Biochemist: The target is a DUF4142 domain-containing protein from Flavobacteriales.

Target sequence: MKLMLSLLAAFVMFFQSSDLEALRDSYAVANQSKENAKNFIEIADKKTSSDPVISGYKAAAKVLEAKVSTEGKRKSLVKTGATSLESLIKSNPNNTELRLIRLSVQENVPKIVGYHKNLKEDKEFVLSNYSKQNAALKSYIKKFAAQSKTMTAAEKATLK

Starting minibinder: SEELTEEEVPAVKKKAIKLAKKIMRRVAGPGSDDLIEVLAVDEDDESALDKVENILFDYFFKGKGLTEEDQDLMAEIQKMVKRVKAAQ

The two are predicted to dock like this:
């Protein structure tokens, strides 16, 4: 019984790690084209976890739906996603990956969205907490930094 | 200031709708569907402000060919809309 429960727990943890890997990989390129945006949105829509970070990617996907929308729903999509992301960060204020998601969302929405007030705050939070993160998240933060419009070259260089 | 009195709301709402139509005439080509749609909005409709904001938001979200001045004017409209909604 203990061995079976241990194997089941390891199996569940492997699938949770796979979910985050898929979300990170697809989100990293999601803003580069409508095709990549649709792929990320589809991946995020299929996730059913209550994990705050998975929920954060689903909120980012809601914002990104505005980019691929062909109807007059862009404002409501952005409002829904941004509101969800703010709620997640309010409930999990020290989660570095949630701050990274908000930084990415705010870097990539058009000026009209008016969702840009946390760029400096979230950048500084991510940089200050980078060394404490696991290897998978560190690798993803470096991948984000390569494309970041908010991080300076000197700041990017600090991410070893 | 962020707060409007109840007396000020109708005037600011009308100003925001008129400015939205003016900016859309400037940024959209004559005969464009977005321009036709925004000009058709009835100023006296209770949902008029929401309708014009959504039309402009969609146009500016697409972002093609918009100048910094165009975006600053839209930010002014968004500020007026926020003030009106906060007073209602």
């Amino acid at each position: 019984m203990k061995l079976m429960l241990s194997l089941l727990a390891a199996f569940v943890m492997f699938f949770q790690s796979s979910d985050l890997e898929a979300l990170r990989d697809s989100y990293a390129v999601a803003n580069q084209s409508k095709e990549n945006a649709k792929n990320f949105i589809e991946i995020a829509d299929k996730k059913t976890s209550s994990d705050p970070v998975i929920s954060g990617y689903k909120a980012a996907a809601k914002v990104l739906e505005a980019k691929v929308s062909t109807e007059g729903k862009r404002k409501s999509l952005v409002k829904t996603g941004a509101t969800s992301l703010e709620s997640l960060i309010k409930s999990n204020p020290n989660n570095t990956e949630l701050r990274l998601i908000r930084l990415s969302v705010q870097e990539n929405v058009p000026k009209i969205v008016g969702y840009h007030k946390n760029l400096k705050e979230d950048k500084e939070f991510v940089l200050s907490n980078y060394s404490k993160q696991n290897a998978a998240l560190k690798s993803y933060i470096k991948k984000f930094a390569a494309q970041s419009k908010t991080m300076t070259a000197a700041e990017k260089a600090t991410l070893k | 200031s962020e707060e409007l009195t109840e007396e000020e709301v109708p005037a600011v709402k009308k100003k925001a709708i008129k400015l939205a139509k003016k900016i859309m005439r400037r940024v959209a080509g004559p005969g464009s569907d977005d321009l036709i749609e925004v000009l058709a909005v009835d100023e006296d409709d209770e949902s008029a402000l929401d309708k014009v904001e959504n039309i402009l938001f969609d146009y500016f979200f697409k972002g093609k060919g918009l100048t910094e001045e165009d975006q600053d004017l839209m930010a002014e409209i968004q500020k007026m809309v926020k003030r009106v909604k906060a007073a209602q």

Structural biologist: All structures and outcomes here come from comparing computed predictions, and none is measured.

Biochemist: Is my colleague right that a binder with D58I and F61L binds more poorly than the starting design?

Structural biologist: Yes, predicted binding is far weaker. Originally, on the binder's third helix, Asp58 forms a salt bridge with target Arg74, while Phe61 nestles among target Ala66, Lys67, Arg74, Pro110, Ile112 and Val113. The variant cannot be placed reliably, and neither substitution can be blamed alone.

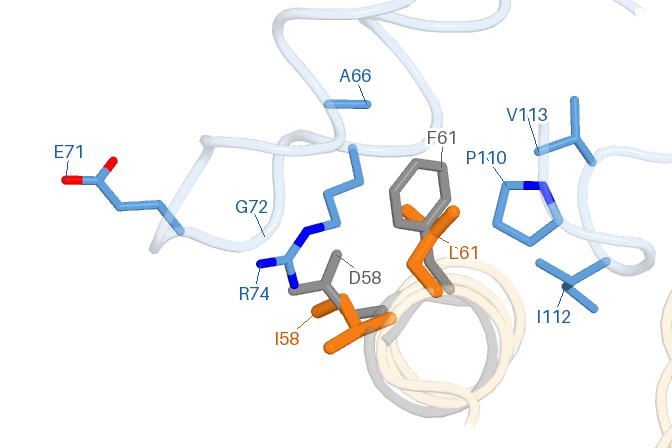
F61L and D58I overlaid on the earlier pose near target Arg74 and Pro110, with old side chains gray, new ones orange and target residues blue. These views use one predicted model apiece and draw its polar contacts as dashes; only those that persist from model to model count as bonds in the text.

Biochemist: True or false: F60V with F61Y binds less tightly than the start.

Structural biologist: False; it is predicted to bind far more tightly and becomes the current lead. Val60 touches target Pro110 as well as Phe60's partner, Ile112. Tyr61 keeps an aromatic ring and the old contacts except target Ile112, and binder Phe57 gains target Val78. Either substitution could be responsible.

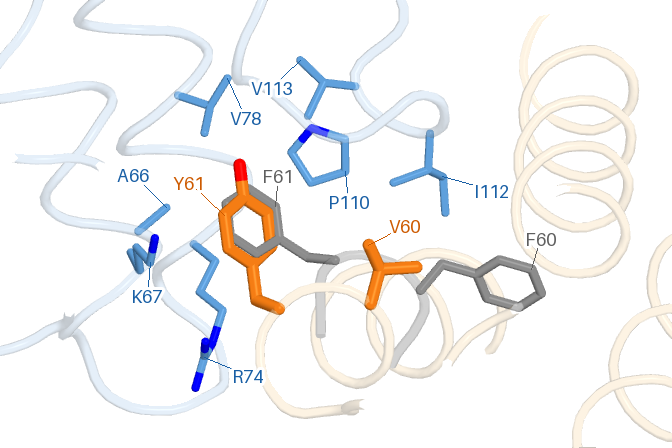
F61Y and F60V near target Arg74, Pro110 and Ile112.

Biochemist: Does F57L with A75V help, hurt or make no difference?

Structural biologist: It hurts predicted binding. Leu57 keeps target Arg74 and Lys75 but loses Phe57's hydrophobic partners Val78, Ile112 and Val113. Val75 touches target Lys111 just as alanine does, so I suspect the missing ring.

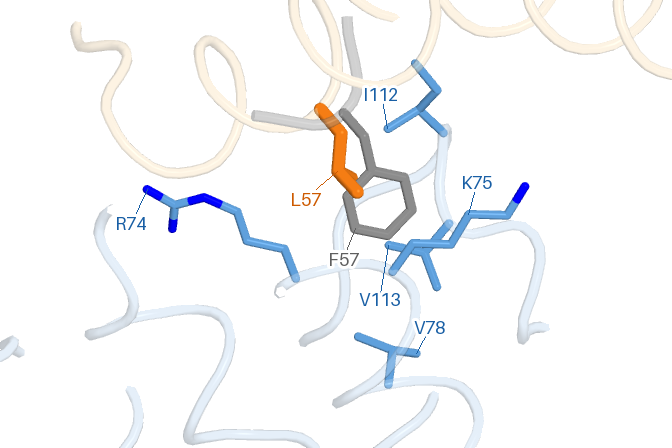
F57L near target Arg74, Lys75, Val78, Ile112 and Val113.

Biochemist: Is L56P with V60I tolerated without loss of affinity?

Structural biologist: No, predicted affinity falls sharply, and no dependable binding arrangement emerges. In the current lead, Leu56 grazes target Ile112, and Val60 rests against target Pro110 and Ile112. Proline may disrupt the third helix, although the larger Ile60 could contribute.

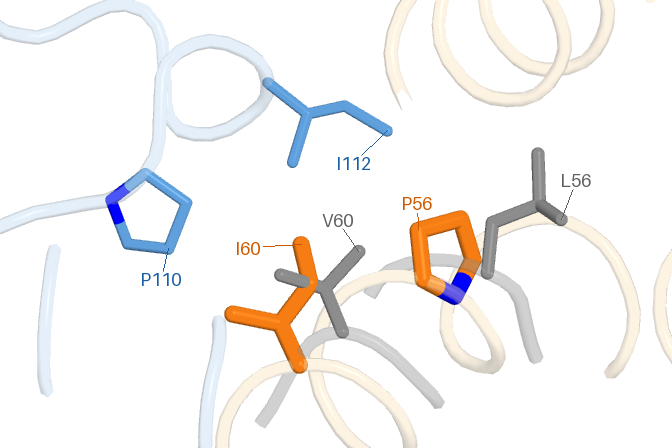
V60I and L56P near target Pro110 and Ile112.

Biochemist: Is binding preserved with K62Y?

Structural biologist: No, it is greatly reduced in the prediction. Both lysine and tyrosine only brush target Arg74, so the contacts don't explain the drop.

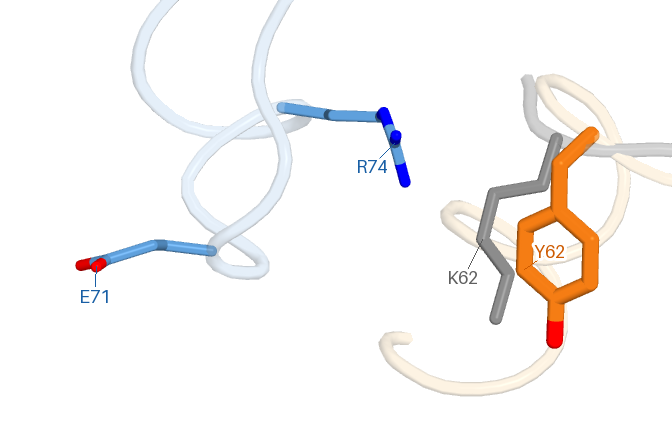
K62Y near target Glu71 and Arg74.

Biochemist: My colleague expects E53Y with D72E to bind more poorly than the current lead. Do you agree?

Structural biologist: Yes, modelled binding is much poorer. Binder Glu53 and Asp72 form salt bridges with target Lys75 and Lys111, respectively. Tyrosine removes one charge and glutamate shifts the other, which might disturb both pairings, but the new geometry is uncertain.

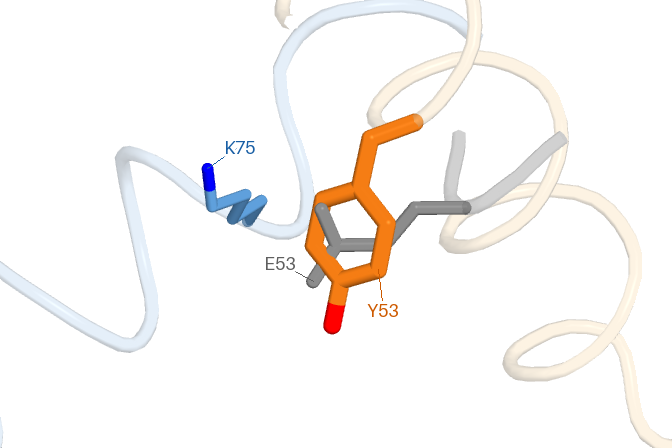
E53Y near target Lys75.

Biochemist: True or false: E68Y weakens binding.

Structural biologist: True, as predicted here. Glu68, on the binder's fourth helix, also forms a salt bridge with target Lys111. Neutral tyrosine hardly reaches that lysine, suggesting that the charge matters.

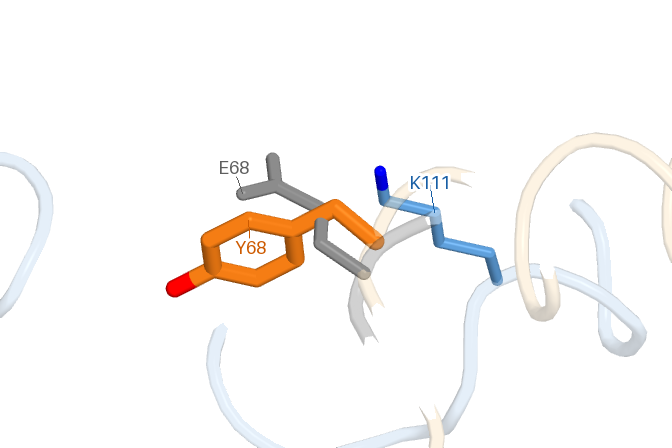
E68Y near target Lys111.

Biochemist: How would you rate V60A: helpful, harmful or neutral?

Structural biologist: Helpful to predicted binding, and this design becomes the current lead. Ala60 keeps target Pro110 while giving up valine's contact with Ile112. Binder Gln71 and Met74 now meet target Lys111 and Ile112, respectively, so the smaller side chain may let the fourth helix settle closer.

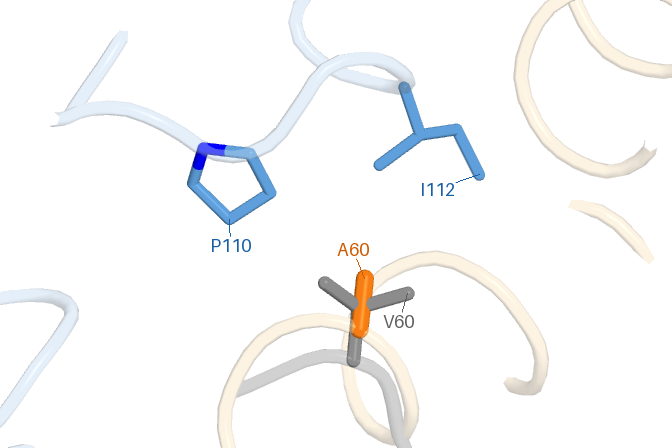
V60A near target Pro110 and Ile112.

Biochemist: Can the binder take D72Y with M74V without losing affinity?

Structural biologist: No, computed affinity drops steeply, leaving no trustworthy placement. Tyrosine cannot reproduce Asp72's salt bridge to target Lys111, and valine may be too short to reach target Ile112 as Met74 does.

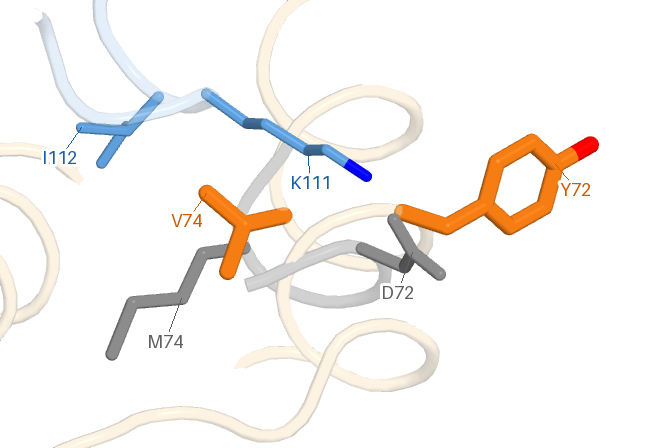
M74V and D72Y near target Lys111 and Ile112.

Biochemist: Does binding hold up with Y61Q and A75I?

Structural biologist: No, it is predicted to be far weaker. Gln61 lacks Tyr61's contacts with target Lys67 and Val113. Ile75 reaches beyond target Lys111 to Ile112, but binder Met74 and Gln78 stop packing there. Both ring loss and crowding are plausible causes.

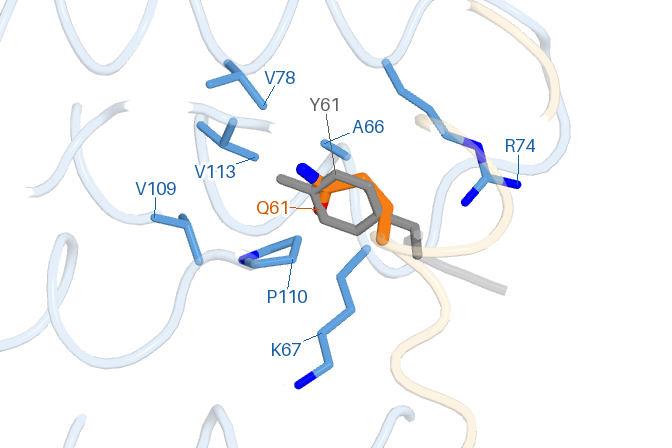
Y61Q near target Ala66, Lys67, Arg74, Pro110 and Val113.

Biochemist: Is D58K with K82D a poorer binder, as my colleague thinks?

Structural biologist: No, it is predicted to bind more strongly and becomes the current lead. Lys58 lies against target Arg74, giving up Asp58's salt bridge there but also its likely repulsion from target Glu71. Asp82 forms a salt bridge with target Lys75, whereas Lys82 has no lasting partner. Binder Asn54 also picks up target Gly72. Better charge matching overall may explain the gain.

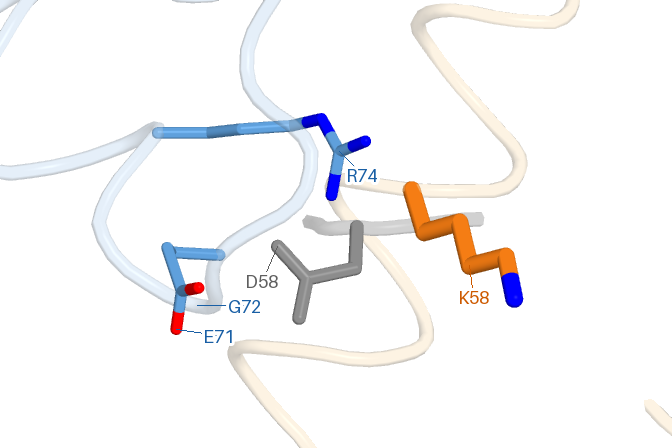
D58K near target Glu71, Gly72 and Arg74.

Biochemist: True or false: L56I binds less tightly than the current lead.

Structural biologist: True, by a wide predicted margin. Ile56 presses against target Ile112, which leucine only skims, but binder Met74 loses that residue and Tyr61 loses target Arg74. Branching near the backbone may displace neighbouring contacts.

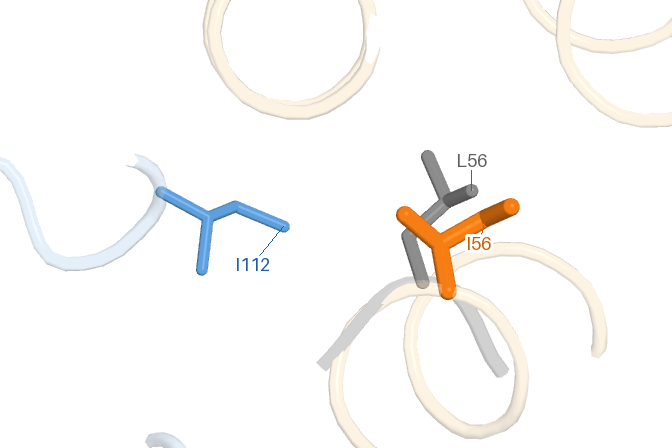
L56I near target Ile112.

Biochemist: Does Y61L help, hurt or change nothing?

Structural biologist: It hurts modelled binding. Leucine retains most of Tyr61's partners but misses target Val113, probably because it fills the site less fully than a ring.

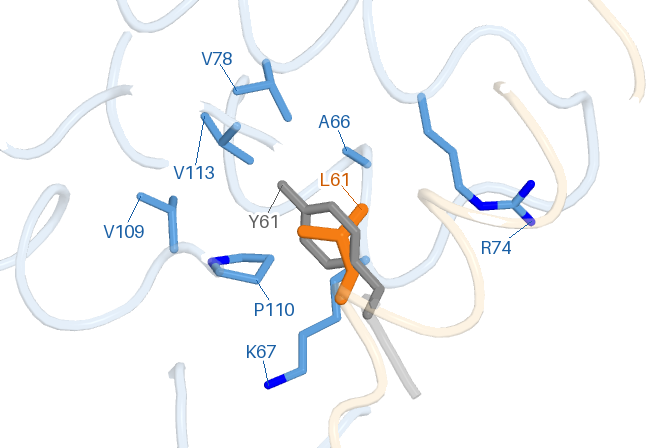
Y61L near target Ala66, Lys67, Arg74, Pro110 and Val113.

Biochemist: Is F57L tolerated on its own?

Structural biologist: No, predicted affinity declines. Leu57 again keeps target Arg74 and Lys75 while losing Ile112 and Val113. With the substitution isolated, the case is stronger that phenylalanine's reach matters.

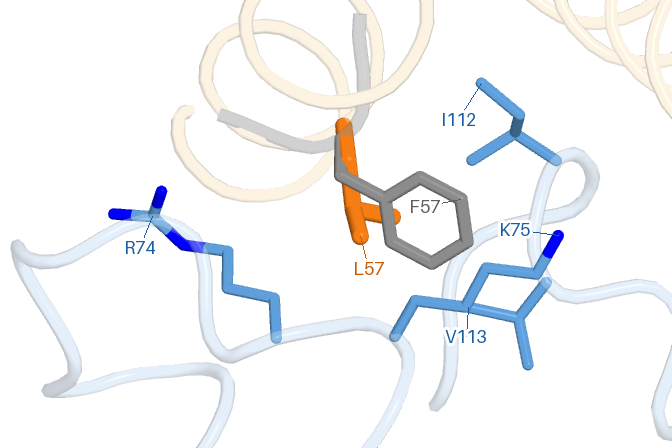
F57L near target Arg74, Lys75, Ile112 and Val113.

Biochemist: Is binding preserved with Q71D and D82Q?

Structural biologist: No, it is expected to weaken. Binder Asp71 touches target Lys111 as glutamine does, but Gln82 forfeits the salt bridge to target Lys75, and binder Asn54 leaves target Gly72. The lost bridge is a likely cause, though it isn't tested separately.

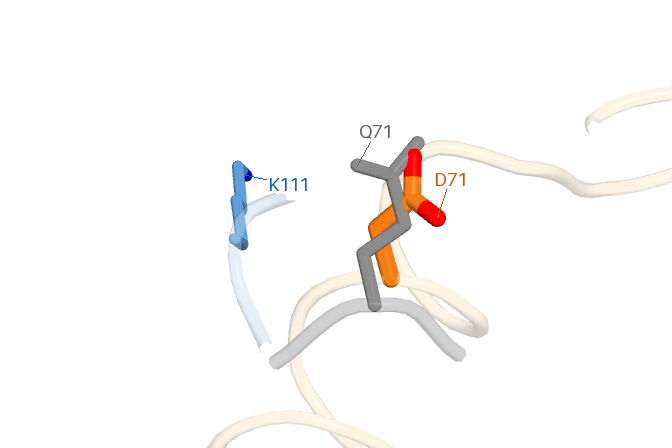
Q71D near target Lys111.

Biochemist: My colleague thinks E53Y with N54S weakens binding. What is your opinion?

Structural biologist: I agree, and the predicted loss is large. Tyr53 stays against target Lys75 and adds packing and a backbone hydrogen bond with target Ile112, but lacks Glu53's salt bridge. Ser54 scarcely reaches Asn54's partner, target Gly72. The new contacts apparently cannot offset those losses.

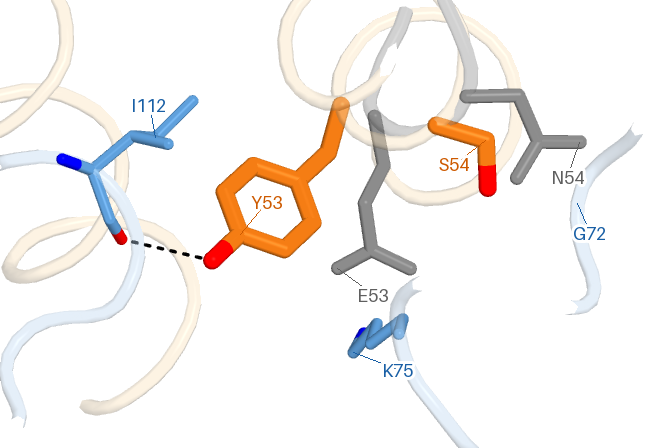
E53Y and N54S near target Gly72, Lys75 and Ile112.

Biochemist: Which design is best overall?

Structural biologist: The one carrying D58K, F60A, F61Y and K82D relative to the start. Its predicted binding is far better, and its interface is modelled with confidence.

Its sequence: SEELTEEEVPAVKKKAIKLAKKIMRRVAGPGSDDLIEVLAVDEDDESALDKVENILFKYAYKGKGLTEEDQDLMAEIQKMVDRVKAAQ

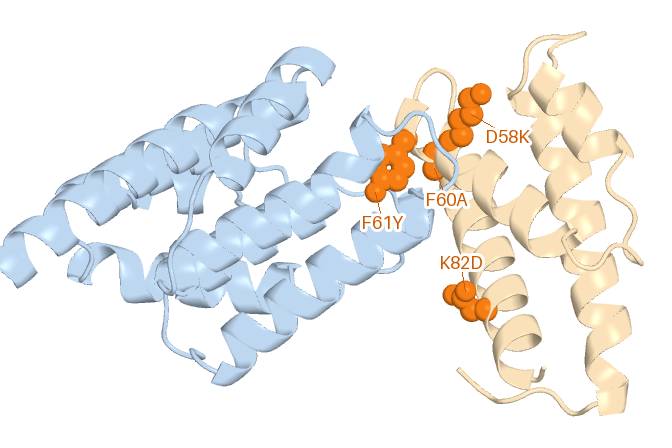
The whole final complex, with the target pale blue, the binder pale orange and side chains that differ from the start as orange spheres.

Biochemist: What does this target want from a binder?

Structural biologist: The predictions favor aromatic rings at binder positions 57 and 61, with phenylalanine and tyrosine covering the target's hydrophobic Pro110, Ile112 and Val113 between them. They also favor a small alanine at 60, with Met74 kept against target Ile112. Around that core, acidic side chains suit the target's lysines: binder Glu53 and Asp82 for Lys75, and Glu68 and Asp72 for Lys111. Binder Lys58 is favored in combination with Asp82.

In the binder, they argue against removing either ring, neutralizing those acids, or placing proline or isoleucine at 56 or tyrosine at 62.